Engineer: The binder covers a run of strands and a neighbouring helix on a DRBM domain-containing protein from an unclassified Peniophora.

The target sequence is: MSSQDPVNLLNDILNKRKSSHLLSWEFQQEGPGHDPVHIAIAKVSGVAVGQGTSKTRKDAKQIAATEAIRVLQASS

The starting antibody Fv is: VH: EVQLVESGAEVKKPGSSVKVSCKASGGTLRNYAISWVRQAPGQGLEWMGGIIFMYGTANYAQKFQGRVTITADRSTSTVYMELSGLRSEDTAVYYCARLTWIADDNEQGLWGRGTLVTVSS VL: QSVLTQPPSASGTPGQRVTISCSGSSSNIWLLFAYWYQQLPGTAPKLLIYRNNKRASGVPDRFSGSKSGTSASLAISGLRSEDEADYYCATSDSPLRSVVFGGGTKLTVL

Here is the predicted structure of the unmutated complex.
């Protein structure tokens, strides 16, 4: 069962749809070297469905997952 | 070269609705999100909402929530924006745009030429 | 939730450098990226700068962007009469993919 972690929830949703293999992650960094901003992008079937920026990659990924969940659940 | 082709100018009465179309020419919208941005005469740009074409998921600016509906037709590669309850303040040029997002590596933000909607009695 | 504030006007003479500011709250500019658009009279906006400081394809290097604290800046060096236009900053709100535009700056070339 998914916890409150949005990345786990996203994986659970996709697993229930037999679609977990369609998820991919892109990560980027921007900004000056001592204080970078991390970017995470969730793609499903090659389509960006969530993106997030944060001081850490983990938080950026959670923000991206939260957006992706809203996109996938609203599309039904 | 990809172009966003919008429907023609419209004149509408207060209280009615308008539906503007935006069609990709020379390419596809499949992997993209499309935004609607309006600009009243002499005013700035105002984001109204957007849609993820493949999934049909729309998100709206709070100001327009309940009045705007954005939809996608995959068979014709067309996005629609419908604005209801028109008032004179809705007189504007309405742009569809493929805006540059963090997730989009395409640097060339792509905009339609705009559709003038005039609301008058 | 987020507001981007630009001066309503700016001016300069040919050959000089002009800077246009875009001020936002710490939650939208500090953690998000600034974008800049140029709108020539009677035309659709055109992307100049994406993700704070990257020039869009075909944009001359005399256009540059920067970000510091809760502010972003567009700088135009070697100012030319054809740079007379409206300039908009924009950012995307996280976690939603909504877009916020600044109010715009009318640049006059004297």
């Amino acid at each position: 069962m998914s916890s409150q972690d949005p990345v786990n929830l996203l994986n659970d949703i996709l697993n229930k749809r037999k679609s977990s293999h369609l998820l991919s992650w892109e990560f980027q960094q921007e900004g000056p070297g001592h204080d970078p901003v991390h970017i995470a992008i969730a793609k499903v079937s090659g389509v960006a469905v969530g993106q997030g920026t944060s001081k850490t990659r983990k938080d950026a990924k959670q923000i991206a997952a939260t957006e992706a969940i809203r996109v996938l659940q609203a599309s039904s | 070269e990809v172009q966003l082709v919008e429907s023609g100018a419209e004149v509408k009465k207060p209280g009615s609705s308008v539906k503007v179309s935006c069609k990709a020419s020379g390419g596809t919208l499949r992997n993209y999100a499309i935004s609607w941005v309006r600009q009243a005469p002499g005013q700035g740009l105002e984001w109204m909402g957007g849609i993820i074409f493949m999934y049909g998921t729309a998100n709206y600016a709070q100001k327009f929530q309940g009045r705007v509906t954005i939809t996608a037709d995959r068979s014709t590669s067309t996005v629609y924006m419908e604005l209801s309850g028109l008032r004179s303040e809705d007189t504007a040029v309405y742009y569809c745009a493929r805006l540059t997002w963090i997730a989009d590596d395409n640097e060339q933000g792509l905009w339609g030429r705009g559709t003038l909607v005039t609301v008058s009695s | 939730q987020s507001v981007l504030t630009q001066p309503p006007s700016a001016s300069g003479t040919p050959g000089q450098r002009v800077t246009i500011s875009c001020s936002g709250s710490s939650s939208n500019i500090w953690l998000l990226f600034a974008y800049w658009y140029q709108q020539l009279p009677g035309t659709a906006p055109k992307l100049l700068i994406y993700r704070n400081n990257k020039r869009a394809s075909g944009v001359p290097d005399r256009f540059s962007g920067s970000k510091s604290g809760t502010s972003a800046s567009l700088a135009i060096s070697g100012l030319r009469s054809e740079d007379e236009a409206d300039y908009y900053c924009a950012t995307s709100d996280s976690p939603l993919r909504s877009v916020v535009f600044g109010g715009g700056t009318k640049l006059t070339v004297l």

What meets that surface?

Analyst: Numbering is sequential along each chain, with H: and L: marking heavy and light residues and target residues left unprefixed. The heavy chain covers a hydrophobic patch around V47, V49 and V71, while the light chain reaches E30, T53 and E67. All structures and outcomes here are computed, not measured.

Engineer: H:Y55 hydrogen-bonds to the V44 backbone and lies against V44, V47, V49, V71, L72 and S75. What does H:Y55S do?

Analyst: It is predicted to bind far worse, with no reliable placement on the target. Serine is probably too short to cover the patch or reach that backbone.

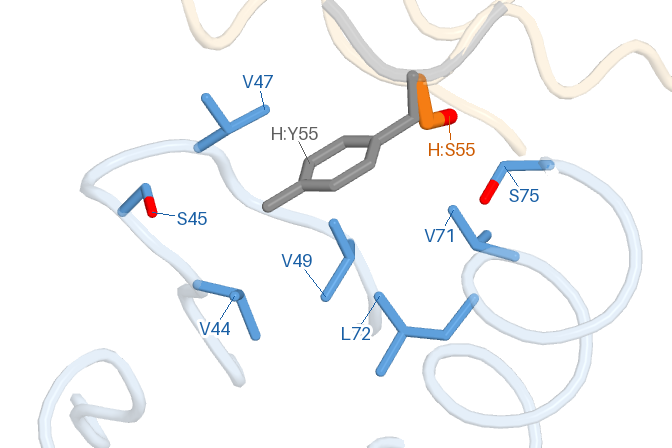
H:Y55S overlaid on the parent's pose near V44, V49 and V71, with the old side chain gray, the new one orange and target residues blue. These views use one predicted model apiece and draw its polar contacts as dashes; the text counts only contacts that most of the models share.

Engineer: H:I52 touches V71, and H:A103 touches I41. What about H:I52T with H:A103G?

Analyst: Predicted binding is much worse, and the pose is uncertain. Both mutations remove nonpolar surface, but their effects cannot be separated.

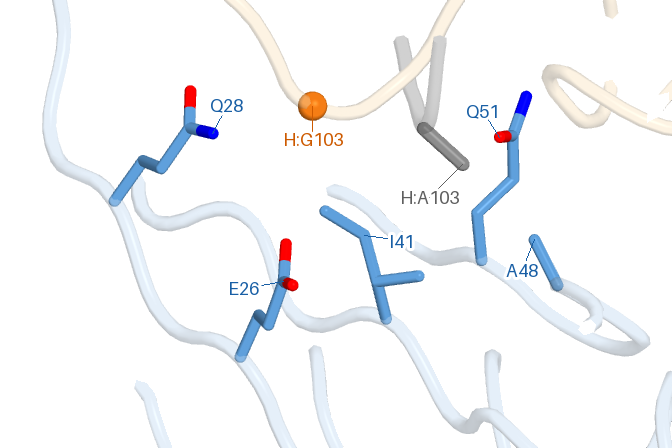
H:A103G on the parent's pose, near E26, Q28 and I41.

Engineer: And H:Y55D, replacing the same tyrosine over the valines?

Analyst: This design is predicted to bind far worse and has no dependable pose. Aspartate lacks the ring and would put a charge among hydrophobic side chains, a likely penalty.

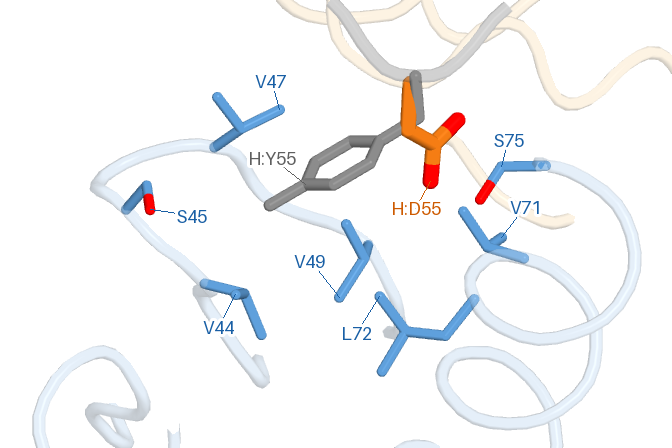
H:Y55D on the parent's pose, near V44, V47 and V71.

Engineer: L:S92 has no consistent target contact. How does L:S92T fare?

Analyst: It is predicted to bind better and becomes the parent. The threonine also stays off the target, but the L:L96 backbone gains a hydrogen bond to E67. The branched side chain may help shape CDR-L3.

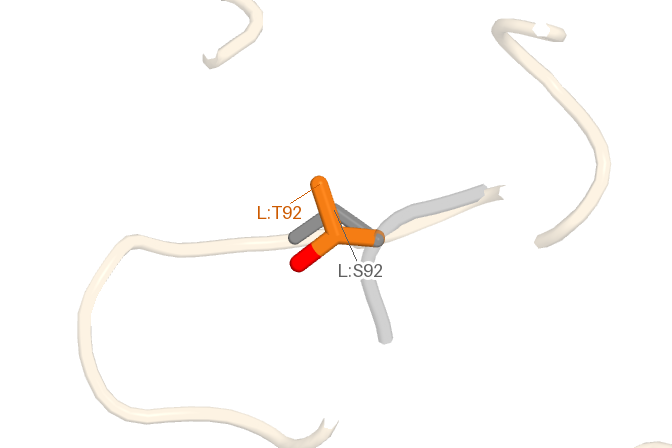
L:S92T with the old binder overlaid on the new pose, and no target residue close enough to draw.

Engineer: L:F33 rests on E30 and I39, while L:D93 makes no lasting contact. What follows from L:F33Y plus L:D93I?

Analyst: The prediction is far worse binding, without a trustworthy pose. An added hydroxyl might fit poorly, or isoleucine might disturb the loop; either could be responsible.

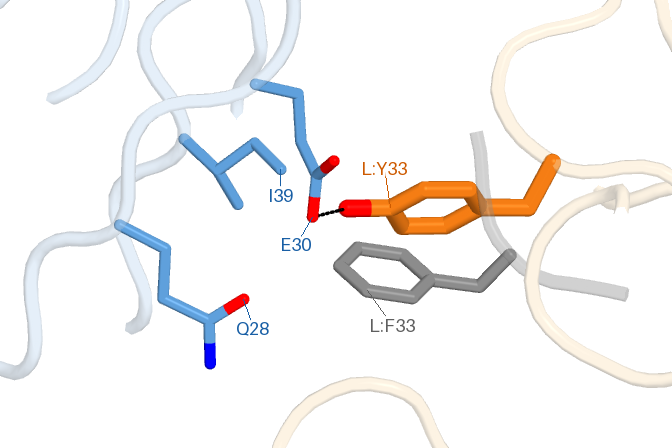
L:F33Y beside Q28, E30 and I39.

Engineer: Those same positions, the tyrosine on the patch and the aspartate off the target, now take H:Y55Q and L:D93N.

Analyst: That pair is predicted to bind much worse, and its placement is unresolved. Losing the ring would fit the serine and aspartate results, though L:D93N may contribute.

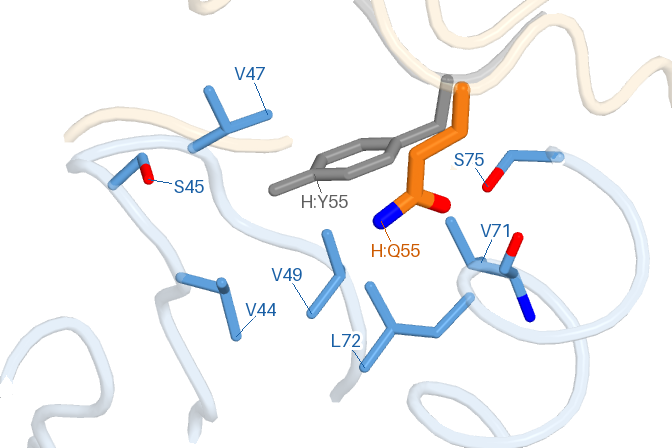
H:Y55Q on the parent's pose, near V44, V49 and V71.

Engineer: What about L:D93G with L:S94N, where only the serine makes a contact, a hydrogen bond to E67?

Analyst: Together they are predicted to bind worse. The glycine stays clear and the asparagine only grazes T53. Both L:S94 and L:L96 lose their hydrogen bonds to E67, which perhaps outweighs a new salt bridge there from L:R97.

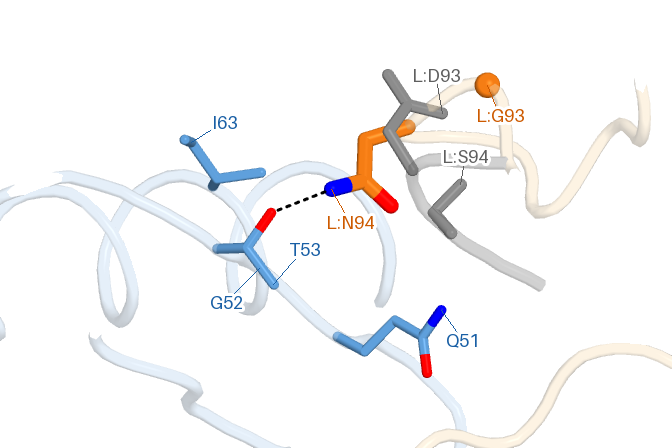
L:D93G and L:S94N with the old binder overlaid on the new pose, near Q51, T53 and I63.

Engineer: H:I102 sits against I39, I41 and Q51, and L:I29 has no regular contact. How do H:I102S and L:I29D do?

Analyst: Binding is predicted to be worse. The serine merely brushes I41, A48 and Q51, the aspartate stays off the target, and H:Y55 loses its bond to V44. Reduced hydrophobic cover is a plausible cause, but so is the charge at L:29.

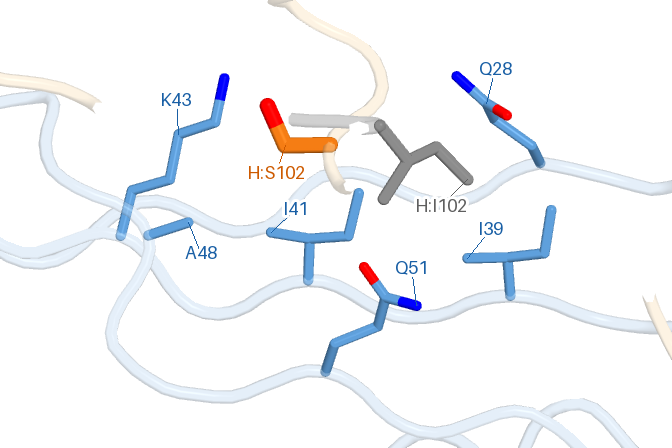
H:I102S near I39, I41 and Q51.

Engineer: H:T57 touches V71 and hydrogen-bonds to its backbone. L:L96 touches E67 and V71, with its backbone bonded to E67. What of H:T57Y and L:L96I?

Analyst: This design is predicted to bind far better and takes over as parent. Both hydrogen bonds go, but the tyrosine spreads over R70, V71 and A74, while the isoleucine still meets E67. H:I52 gains V49, and H:W101 gains V49 and G50. Broader packing probably pays, though neither mutation can be credited alone.

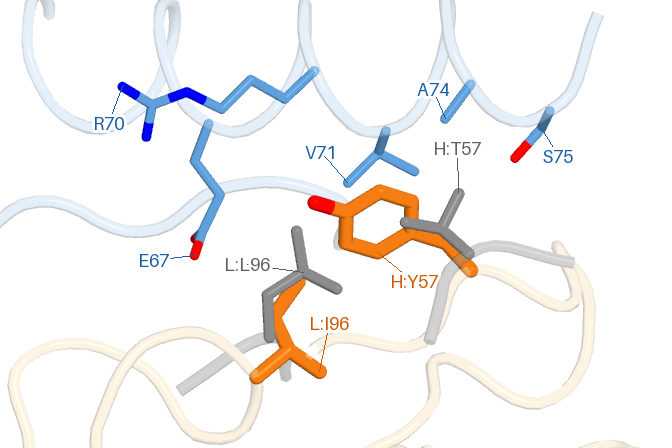
H:T57Y and L:L96I beside E67, R70, V71 and A74.

Engineer: L:S94 hydrogen-bonds to E67. What happens with L:S94H?

Analyst: It is predicted to bind worse. Histidine keeps that bond, but L:R97 loses its bond to the Q51 backbone, H:I52 leaves V49 and L:W30 leaves K55. The larger side chain may nudge the interface out of place.

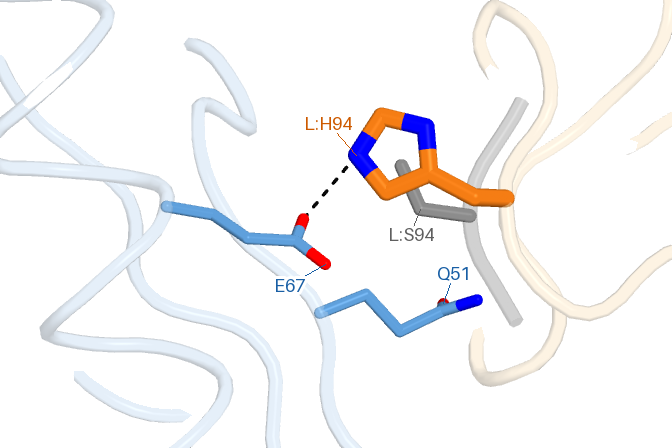
L:S94H near Q51 and E67.

Engineer: H:I52 now contacts V49 and V71, and L:L31 contacts S54. What about H:I52L with L:L31F?

Analyst: Worse binding is predicted. The leucine keeps both valines, but the phenylalanine makes no stable contact. H:Y55 loses its V44 bond and L:W30 loses K55, suggesting that one or both new shapes fit less well.

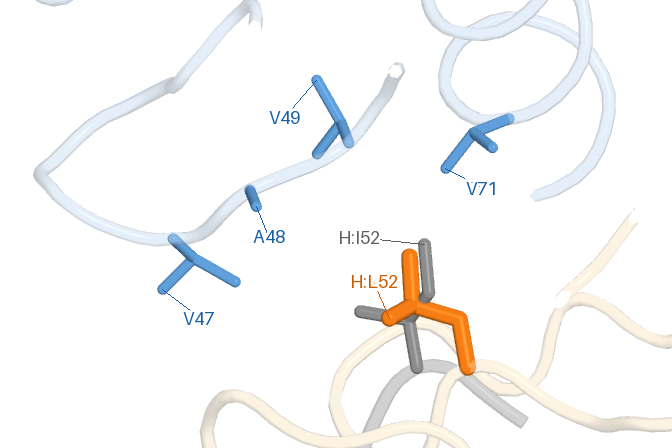
H:I52L near V47, V49 and V71.

Engineer: And L:I29V, at a residue with no consistent target contact?

Analyst: It is predicted to bind far worse. Valine also stays clear, yet H:I52 loses V49 and H:W101 loses V49 and G50. Local contacts do not explain this; the isoleucine may support CDR-L1 from within.

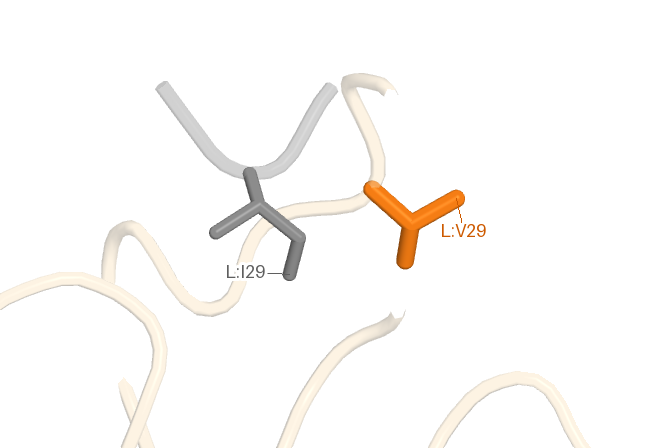
L:I29V, with no target residue close enough to draw.

Engineer: H:A103 only skims E26, Q28 and I41. What does H:A103P do?

Analyst: Predicted binding is better, so this is the new parent. Proline just brushes E26 and Q28, and L:R51 loses its hydrogen bond to Q28, so contacts offer no explanation. Proline may stiffen CDR-H3 in a useful shape.

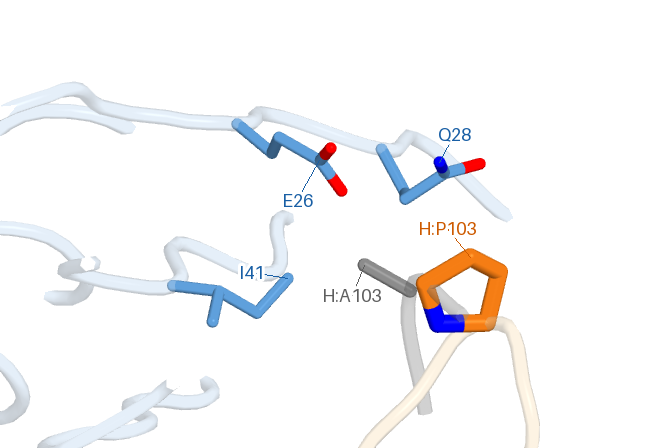
H:A103P near E26, Q28 and I41.

Engineer: L:R97 lies against E67, forms a salt bridge with it and hydrogen-bonds to the Q51 backbone. How about L:R97K?

Analyst: Lysine is predicted to bind worse. It still touches E67 but makes neither polar link. Arginine's broad guanidinium group can probably span both partners in a way that a single amine cannot.

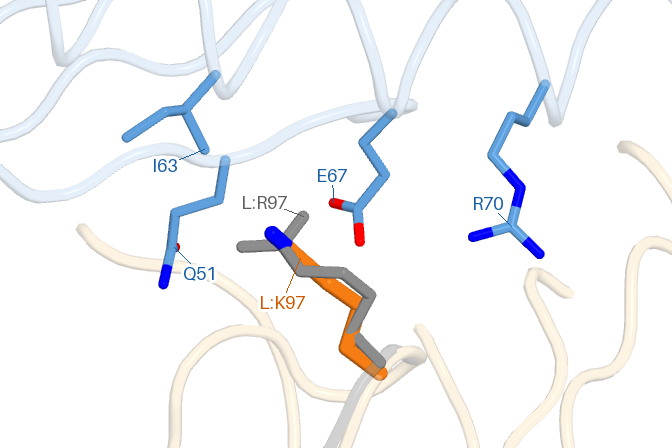
L:R97K near Q51, I63 and E67.

Engineer: H:Y57 rests on V71 and A74. What comes of H:Y57E?

Analyst: The design is predicted to bind far worse. Glutamate keeps V71 and forms a salt bridge with R70, but A74 is uncovered, and H:I52 and H:W101 both lose V49. The charge pair apparently cannot replace the ring's packing.

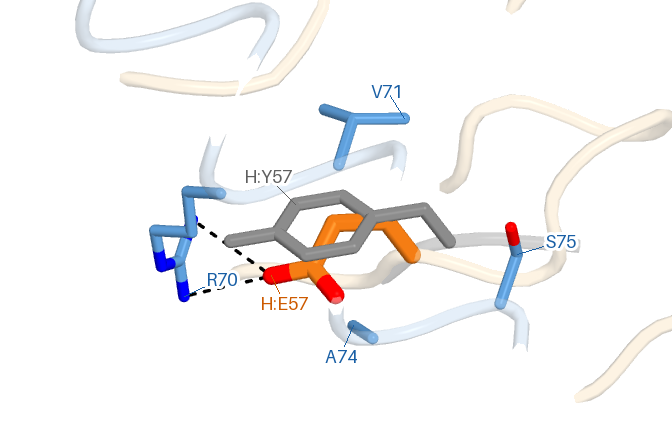
H:Y57E beside R70, V71 and A74.

Engineer: L:K54 forms a salt bridge with E30, and L:R97 links E67 and Q51. What about L:K54L with L:R97N?

Analyst: Much worse binding is predicted. Neither new residue holds a contact, and the pose moves. L:R51 pairs with E26 and L:K67 with E30, while H:M54 leaves V47 and H:Y55 leaves V44. The two original charges likely help position the binder.

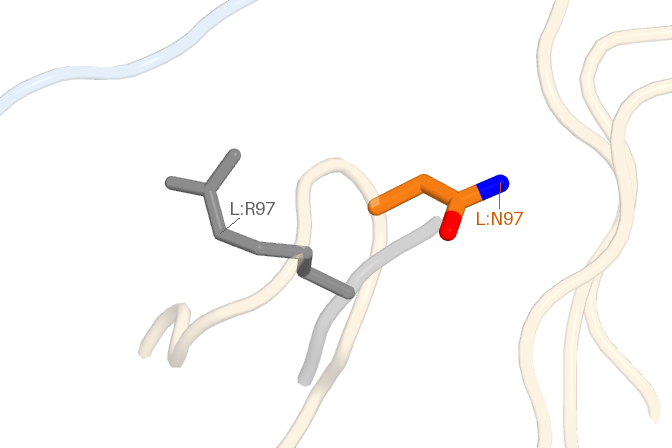
L:R97N with the old binder overlaid on the new pose, and no target residue close enough to draw.

Engineer: Which design is best overall?

Analyst: The one carrying L:S92T, H:T57Y, L:L96I and H:A103P. It is predicted to bind far better than the start, with a confidently modelled interface.

Its sequence is: VH: EVQLVESGAEVKKPGSSVKVSCKASGGTLRNYAISWVRQAPGQGLEWMGGIIFMYGYANYAQKFQGRVTITADRSTSTVYMELSGLRSEDTAVYYCARLTWIPDDNEQGLWGRGTLVTVSS VL: QSVLTQPPSASGTPGQRVTISCSGSSSNIWLLFAYWYQQLPGTAPKLLIYRNNKRASGVPDRFSGSKSGTSASLAISGLRSEDEADYYCATTDSPIRSVVFGGGTKLTVL

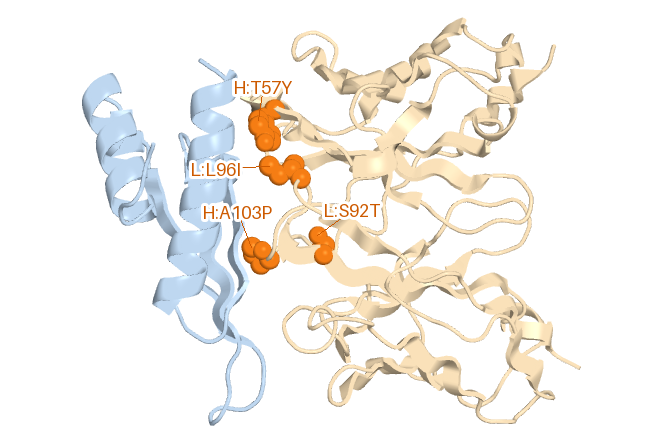
The final complex, with the target pale blue, the binder pale orange and the mutated side chains as orange spheres.

Engineer: What does this target want from a binder?

Analyst: The predictions favor broad hydrophobic cover of V44, V47, V49, V71 and A74, supplied by tyrosines at H:55 and H:57 alongside H:I52, H:M54 and H:W101. Nonpolar H:I102 and L:F33 cover I39.

The acidic residues suit positive partners: L:R51 and L:K54 for E30, and specifically arginine at L:97 for E67, with a small serine at L:94. Where direct contact is slight or absent, the predictions favor L:I29, L:T92 and H:P103, probably for loop shape.

They disfavor small or charged replacements for the tyrosines, even when a salt bridge results. They also warn against assuming that a conservative mutation, or one away from the target, is harmless.